Nanobody variants against a tautomerase family protein

The surface this nanobody covers on its target, a tautomerase family protein, consists mainly of two helical stretches and the loops beside them, bordered by an acidic segment near the N-terminus. It offers a mixture of hydrophobic side chains, charged groups and exposed backbone.

Target sequence: MRLGSHAPDAAWESQSDESEEEKVMPVAEIHVHEGRYDEPRLAKLGEAIQGALEAVLEVPPEDYFRIVHILPSHGFTHTPSFLGLTYSEDFILLKLTFIAGRPKEVRLALLKELNVRIVAATGVSPDDLAVLLHELPGENISFGQGLAQRAHISGGT

Starting nanobody: EVQLVESGGGLVQPGGSLRLSCAASGFTLSDYSVSWVRQAPGKGLEWIGRINYKGNIILNPSLESLVTISRDNSKNTLYLQMNSLRAEDTATYYCARHRKTNPSSLKGIDYWGQGTTVTVSS

Here is the predicted structure of the unmutated complex.
Amino acid sequence: MRLGSHAPDAAWESQSDESEEEKVMPVAEIHVHEGRYDEPRLAKLGEAIQGALEAVLEVPPEDYFRIVHILPSHGFTHTPSFLGLTYSEDFILLKLTFIAGRPKEVRLALLKELNVRIVAATGVSPDDLAVLLHELPGENISFGQGLAQRAHISGGT
Amino acid sequence: EVQLVESGGGLVQPGGSLRLSCAASGFTLSDYSVSWVRQAPGKGLEWIGRINYKGNIILNPSLESLVTISRDNSKNTLYLQMNSLRAEDTATYYCARHRKTNPSSLKGIDYWGQGTTVTVSS
Repeated sequence: MRLGSHAPDAAWESQSDESEEEKVMPVAEIHVHEGRYDEPRLAKLGEAIQGALEAVLEVPPEDYFRIVHILPSHGFTHTPSFLGLTYSEDFILLKLTFIAGRPKEVRLALLKELNVRIVAATGVSPDDLAVLLHELPGENISFGQGLAQRAHISGGT
Repeated sequence: EVQLVESGGGLVQPGGSLRLSCAASGFTLSDYSVSWVRQAPGKGLEWIGRINYKGNIILNPSLESLVTISRDNSKNTLYLQMNSLRAEDTATYYCARHRKTNPSSLKGIDYWGQGTTVTVSS
């Protein structure tokens, strides 16, 4: 029985080192059909995505990277139905890339929260949102300067 | 000293309900994201849900019809209400405080309670 191994016993004597903390740092790529999403609808979609990330992953409101791919019909093809789902011209493929470390259950909660918020914000069918979650180890992403983490230390001191 | 103390565990019959408490001291509970996590005998950790500093609650989708999380800021106490309990809910239940800088990862937990044991058996 592995009761108690690593959970909740070991960190009392050494304080957690902030340099060992993993930041989530999500990057969102949104794929939609040309002509289906005007600027106000895209803004609502972006706000819904950010809201889900804040609620589930606790991303700070100031931390966001969003890319919208507005694709002509020859550049974005999918089946009209899959696994009992029905897809319309409002179909959205959302790819989220973030640093690994969230438990499976948190990632499942994220999928649900994204659907609830995007449907409420844009009026799309719940069937019309497909999501891919891409997890990276922290050494596999650079936000600049060739460093594997955001931690170009703030020079405030 | 930061402490989290769970209570309210015990023996309960199948179909019953139970409310667990997590009393926090040494910090203000509503300044942090805090999770409920459980570990069944011989199993790994299973995240149940989290309440953040704004009071937003996120639950494990497989448990969301069975559990409710609440917080009483005046008592600095977090609660887990569990209903329709089954044998598979037998586990040790922990509350766990997340660091503000890593509030959604198990690696971001800086303090765990000692746990309270729930046994569901006839």

Residues are numbered sequentially along each chain, not by an antibody convention. All structures and effects on binding here are computed predictions, not measurements.

In the starting model, the binder's second complementarity-determining region (CDR2) lies against target Ala55, Val56 and Glu58, where a helix gives way to a loop. CDR3 reaches target Leu57, the loop from Gly101 to Pro103, and the acidic Glu21 and Glu22. The framework rests on the target helix that carries Glu105 to Lys112. Each mutant is made from, and compared with, the best design so far, called the incumbent.

1. Binder Ser105 to Gly, in CDR3, is predicted to diminish binding greatly. The serine hydrogen-bonds to the backbone of target Gly101 and rests against target Arg102, whereas the mutant cannot be placed reliably on the target. In this setting, the loop may depend on those contacts or tolerate glycine's flexibility poorly.

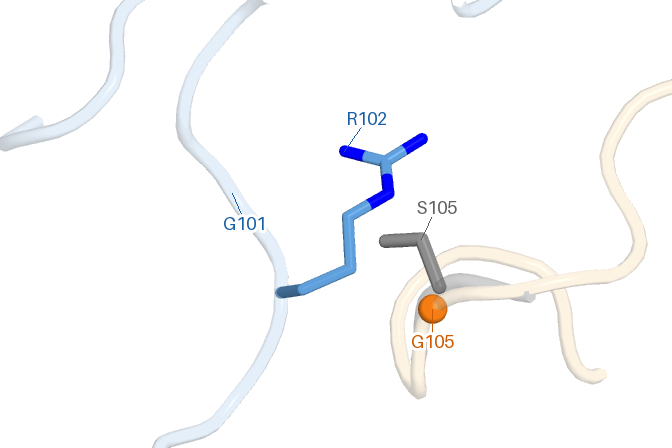
Binder Ser105 to Gly beside target Gly101 and Arg102, with the old side chain in gray, the new residue in orange and target residues in blue. Dashes in these pictures mark polar contacts in a single prediction; the discussion ignores those that don't recur across predictions.

2. Binder Arg99 to Lys, in CDR3, leaves predicted binding about the same. Arginine forms a salt bridge with target Glu21, while lysine only grazes target Ser19. The bridge thus seems to add little, as is common for exposed charge pairs. The starting design remains the incumbent.

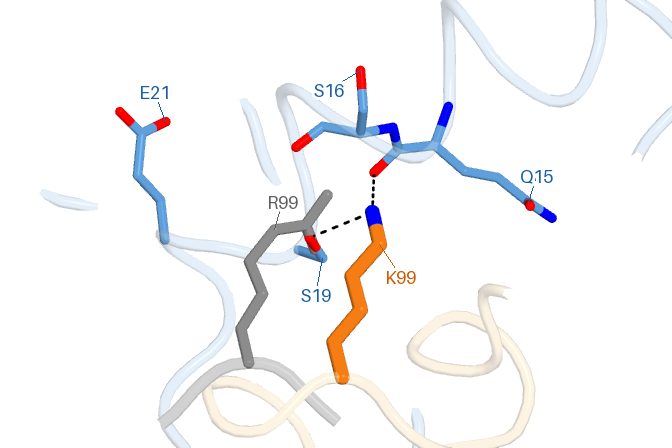
Binder Arg99 to Lys, with target Ser19 and Glu21.

3. This mutant combines binder Ser33 to His in CDR1 with Arg99 to His and Thr101 to Arg in CDR3, and the predicted effect is strongly negative. In the incumbent, Ser33 hydrogen-bonds to target Glu58, Arg99 pairs with target Glu21, and Thr101 skims the acidic segment. No dependable arrangement emerges for the mutant. Histidine may be too large for position 33, but the three effects cannot be separated.

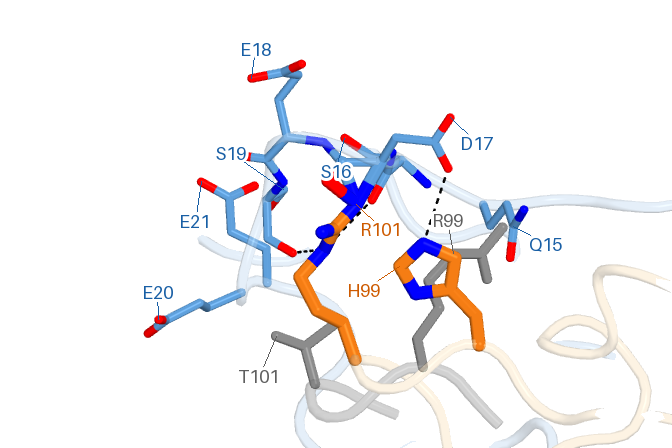
Binder Thr101 to Arg and Arg99 to His, near target Gln15 through Glu21.

4. Binder Asn102 to Asp, in CDR3, is predicted to boost binding. Asparagine leans on target Glu22, while the similarly sized but negative aspartate forms a salt bridge with target Arg102. The binder shifts, and its Ser105 loses the hydrogen bond to the backbone of target Gly101. The new charge pair probably outweighs that loss, and this mutant becomes the incumbent.

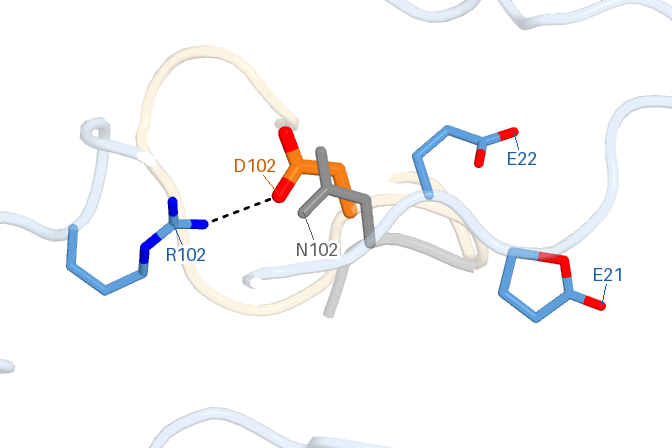
Binder Asn102 to Asp, with target Glu21, Glu22 and Arg102.

5. For binder Ser105 to His, the predicted effect is negative. Serine now simply rests against target Gly101. Histidine keeps that contact, adds one with target Arg102 and hydrogen-bonds to the backbone of target Ala100. However, the binder moves and its Asp102 loses the salt bridge to target Arg102, suggesting that the local gains cost a more valuable interaction.

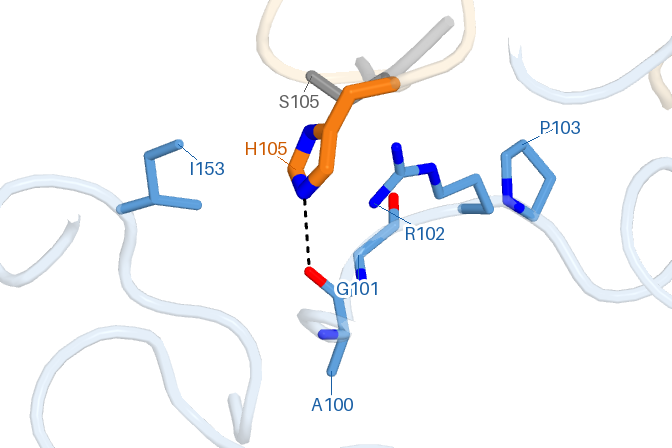
Binder Ser105 to His, alongside target Ala100 through Pro103.

6. Binder Ser105 to Gly, now in the presence of Asp102, is predicted to be roughly neutral. Serine's contact with target Gly101 gives way to a faint touch along that loop, and in the shifted complex binder Asp102 also meets target Lys23. The contrast with mutant 1 shows that a mutation's effect depends on its background: the Asp102 salt bridge may now secure CDR3 without the serine's help. The incumbent keeps Ser105.

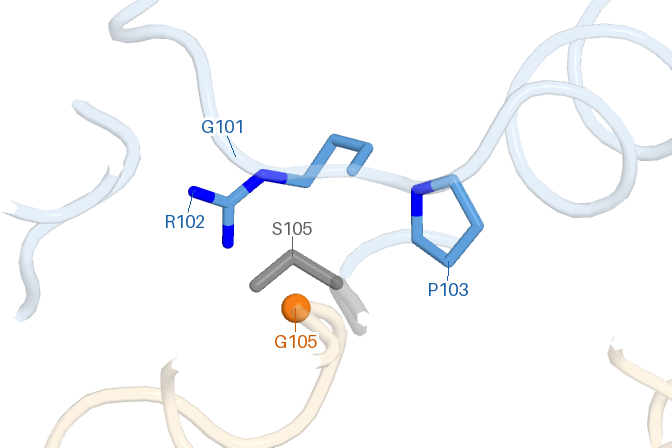
Binder Ser105 to Gly, with target Gly101, Arg102 and Pro103.

7. Together, binder Asn52 to Ser in CDR2 and Thr101 to Gly and Asp102 to Asn in CDR3 diminish predicted binding. Ser52 retains little of asparagine's contact with target Glu58, and Gly101 little of threonine's with target Glu21 and Glu22. Asn102 trades the salt bridge for a hydrogen bond to target Glu22. As the binder shifts, its Ser104 also loses a hydrogen bond to the backbone of target Leu57. Mutant 4 makes the missing bridge a likely contributor, though it is not isolated here.

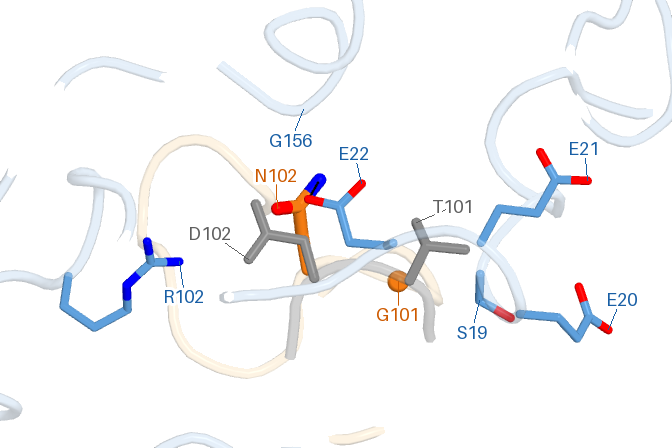
Binder Thr101 to Gly and Asp102 to Asn, near target Glu21, Glu22 and Arg102.

8. Binder Ile58 to Lys in CDR2, with Ser104 to Gln and Lys107 to Asn in CDR3, has a strongly negative predicted effect. In the incumbent, Ile58 sits against target Ala55 and Val56, Ser104 hydrogen-bonds to the backbone of target Leu57, and Lys107 just reaches target Ser154. The mutant's placement is uncertain. A charge on the hydrophobic patch or extra length at position 104 could each be responsible.

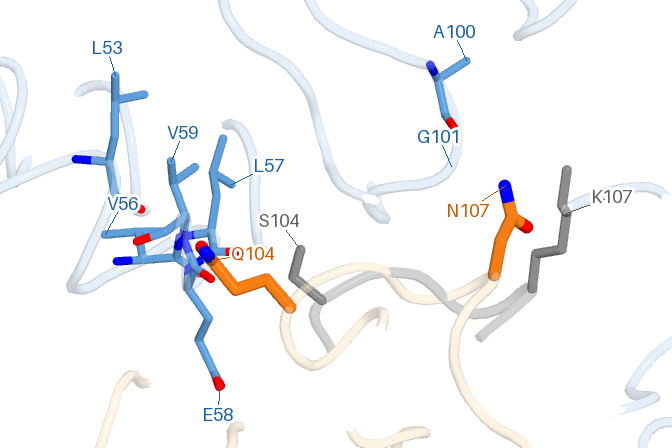
Binder Ser104 to Gln and Lys107 to Asn, overlaid on the incumbent's pose, with target Val56, Leu57, Glu58 and Gly101.

9. Changing binder Arg50 to Trp, in CDR2, sharply diminishes predicted binding. Arginine does two jobs, hydrogen-bonding to the backbone of target Val56 and lying against target Glu58 in a salt bridge. The mutant yields no convincing complex, probably because a rigid, neutral ring cannot reproduce that pairing.

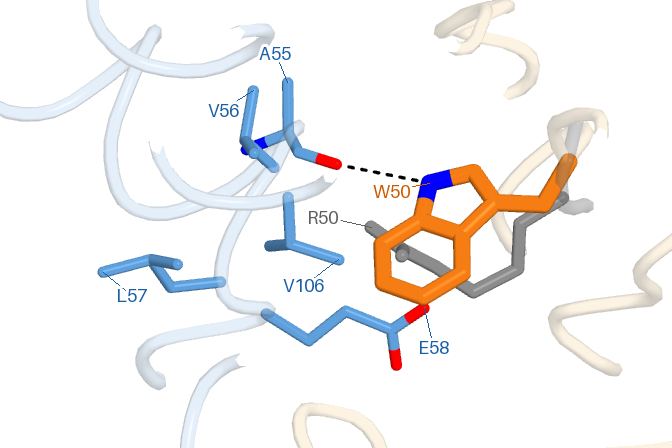
Binder Arg50 to Trp, with target Val56 and Glu58.

10. With binder Ser104 to Glu, the predicted effect is large and negative. Serine tucks against target Leu57 and bonds to its backbone, while the mutant finds no reliable fit. Glutamate may be too long for this spot, and its charge could also repel the nearby target Glu58.

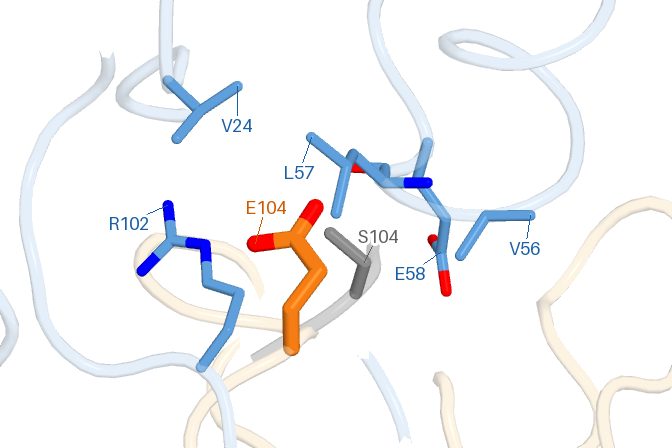
Binder Ser104 to Glu, among target Leu57, Glu58 and Arg102.

11. Binder Ser104 to Trp is predicted to diminish binding severely. The small hydroxyl side chain at target Leu57 becomes a bulky ring system, and the complex can no longer be modelled with confidence. Since tryptophan is uncharged, crowding is a plausible cause.

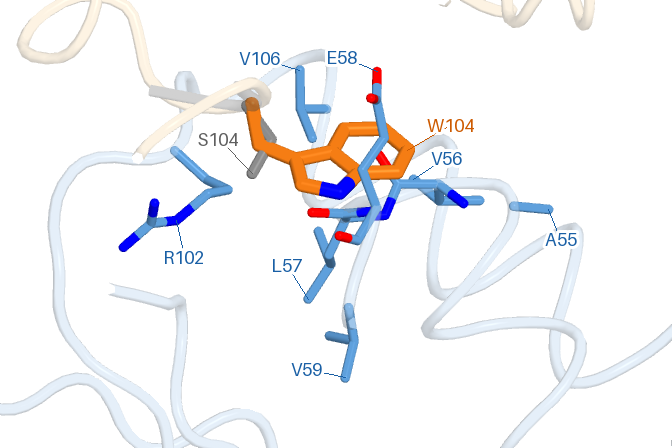
Binder Ser104 to Trp, overlaid on the incumbent's pose, with target Leu57, Glu58 and Arg102.

12. For binder Ser104 to Gln alone, the predicted effect is strongly negative. Glutamine can form hydrogen bonds, yet no trustworthy arrangement replaces serine's contact with target Leu57. This mutation could by itself account for mutant 8. Acidic, aromatic and neutral polar replacements all fare badly, which points to limited room.

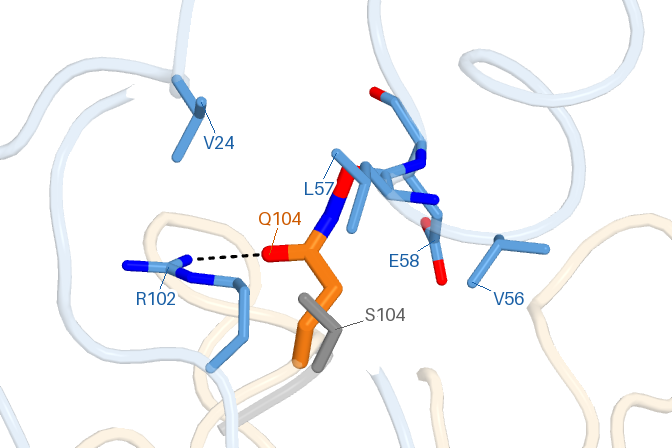
Binder Ser104 to Gln, with target Val24, Leu57, Glu58 and Arg102.

13. Binder Thr101 to Gly, Asp102 to Asn and Ser105 to Leu jointly diminish predicted binding by a wide margin. The original residues contact target Glu21 and Glu22, Arg102, and Gly101, respectively, and the mutant has no well-defined position. The first two mutations also occur in the milder mutant 7, so leucine may add to the harm, although those mutants differ at position 52 too.

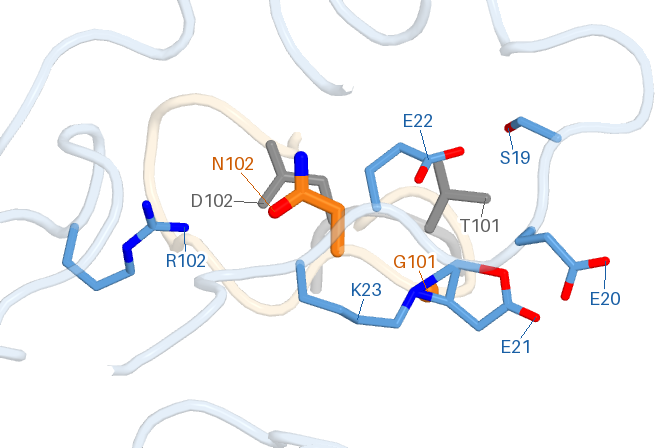
Binder Thr101 to Gly and Asp102 to Asn, overlaid on the incumbent's pose, near target Glu21, Glu22 and Arg102.

14. This mutant carries binder Arg50 to Gly and Leu59 to Gly in CDR2, plus Asp110 to Glu in CDR3, and predicted binding falls steeply. Its contacts cannot be assigned reliably. In the incumbent, Leu59 only brushes target Ala109 and Asp110 has no consistent partner. Losing arginine's hold on target Val56 and Glu58 is therefore the leading suspect, though two glycines could also loosen CDR2.

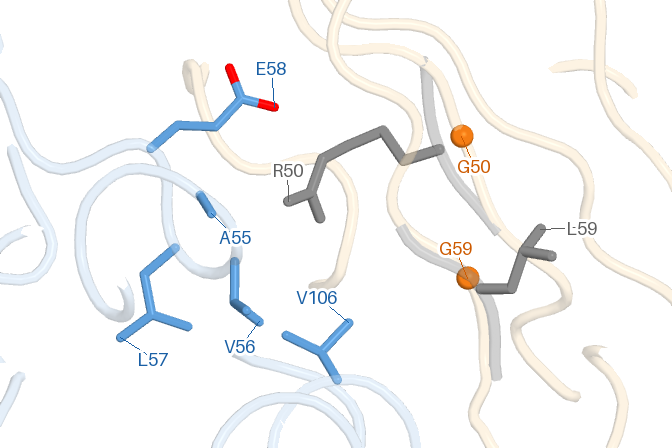
Binder Arg50 to Gly and Leu59 to Gly, overlaid on the incumbent's pose, with target Ala55 through Glu58.

15. Binder Arg50 to Tyr has a strongly negative predicted effect. Tyrosine can donate a hydrogen bond but cannot replace the salt bridge to target Glu58, and the mutant does not settle convincingly on the target. As with tryptophan, the position appears to need arginine's charge and reach.

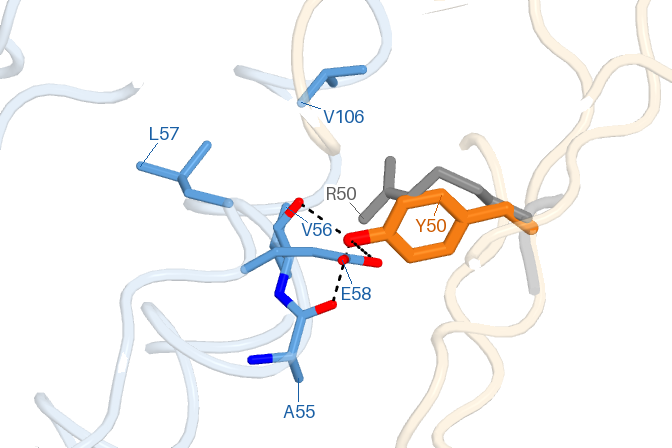
Binder Arg50 to Tyr, with target Val56, Glu58 and Val106.

16. Binder Ile58 to Val, Ser104 to Thr and Asp110 to Gly together are predicted to boost binding. In the shifted complex, Val58 keeps the contact with target Val56 but not Ala55, and Gly110 lightly touches target Ser14. Thr104 gives up serine's backbone hydrogen bond, nestles against target Leu57 and Glu58, and hydrogen-bonds to target Arg102. Only a methyl group larger than serine, threonine may fill the space without crowding it, but its share of the gain is not isolated. All three mutations pass into the new incumbent.

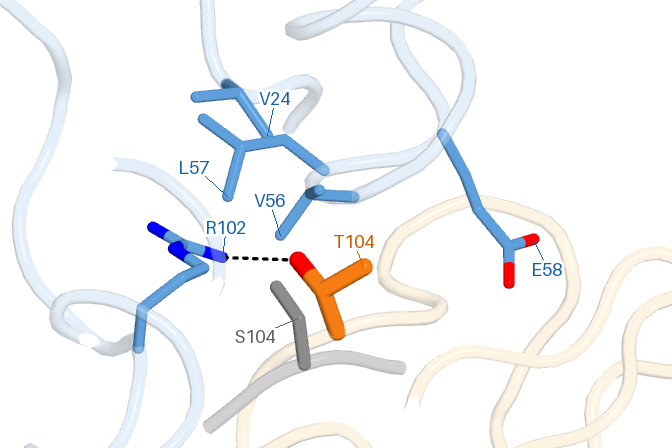
Binder Ser104 to Thr, among target Leu57, Glu58 and Arg102.

17. Combining binder Asp31 to Lys in CDR1 with Thr104 to Gly and Leu106 to Ile in CDR3 greatly diminishes predicted binding. In the incumbent, Asp31 makes no lasting contact, Thr104 engages target Leu57, Glu58 and Arg102, and Leu106 lies on target Pro103. The mutant gives no credible binding geometry. Removing the threonine side chain is a plausible cause, though the other mutations may contribute.

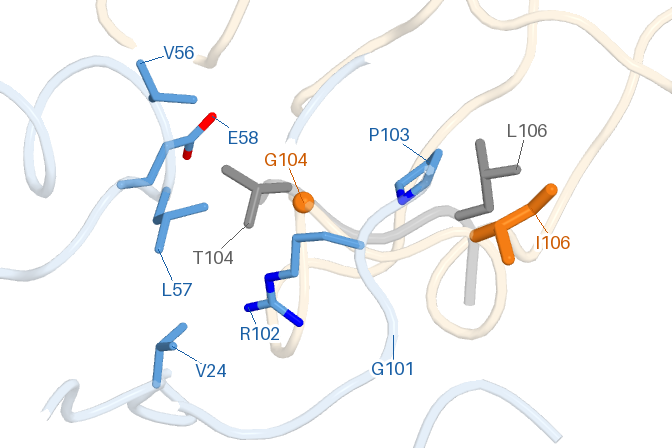
Binder Thr104 to Gly and Leu106 to Ile, with target Leu57, Glu58, Arg102 and Pro103.

18. For binder Leu106 to Phe, the predicted effect is positive. Both side chains rest on target Pro103, and although the binder shifts, the contacts alone do not explain the gain. Aromatic rings often stack well against proline, which may be the case here. This mutant becomes the incumbent.

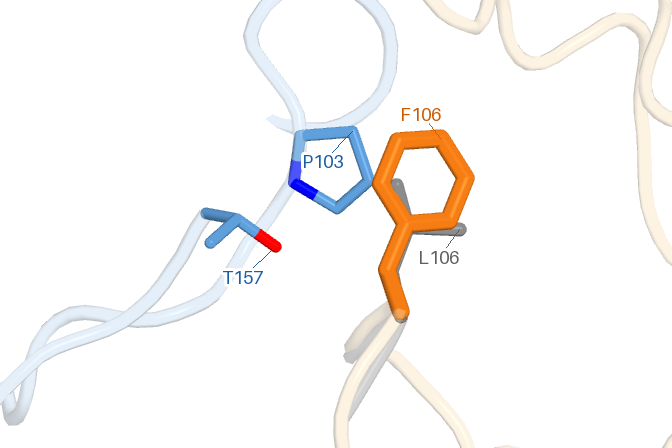
Binder Leu106 to Phe, with the earlier binder overlaid on the mutant's pose, beside target Pro103 and Thr157.

The best design overall is mutant 18, which carries Ile58 to Val, Asn102 to Asp, Ser104 to Thr, Leu106 to Phe and Asp110 to Gly. Its predicted binding is far better than that of the start, and its interface is modelled with moderate confidence.

Final nanobody: EVQLVESGGGLVQPGGSLRLSCAASGFTLSDYSVSWVRQAPGKGLEWIGRINYKGNIVLNPSLESLVTISRDNSKNTLYLQMNSLRAEDTATYYCARHRKTDPTSFKGIGYWGQGTTVTVSS

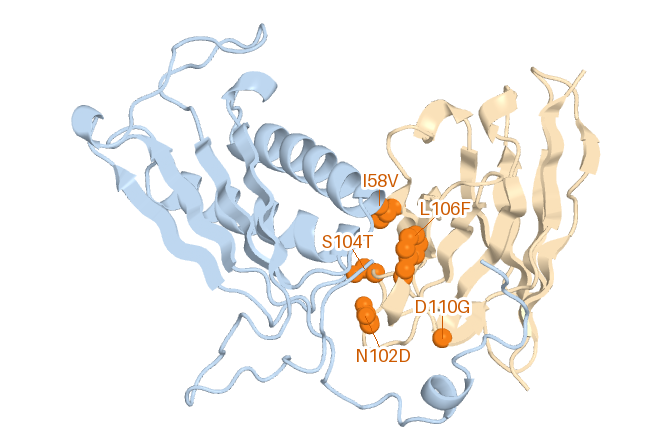
The whole final complex, with the target in pale blue, the binder in pale orange and the side chains that differ from the start as orange spheres.

The predictions favor a binder that pairs with two opposite charges on this target. Binder Arg50 meets target Glu58 and the backbone of Val56, while binder Asp102 meets target Arg102, despite lying close to the like-charged target Glu22. Binder position 104 suits a small hydroxyl side chain, threonine in the best design, and at position 106 phenylalanine is preferred to leucine against target Pro103.

Around this core, binder Ser33 and Asn52 contact target Glu58, and the hydrophobic binder Val58 covers target Val56. Framework Trp47, Pro61 and Glu64 lie along the target helix from Glu105 to Lys112, although no mutant tests their importance.

The predictions argue against aromatic replacements for binder Arg50, long or bulky residues at position 104, and mutations that disturb the Asp102 salt bridge, as histidine at position 105 does. Glycine at 105 is tolerated with Asp102 in place but is best avoided alongside Asn102.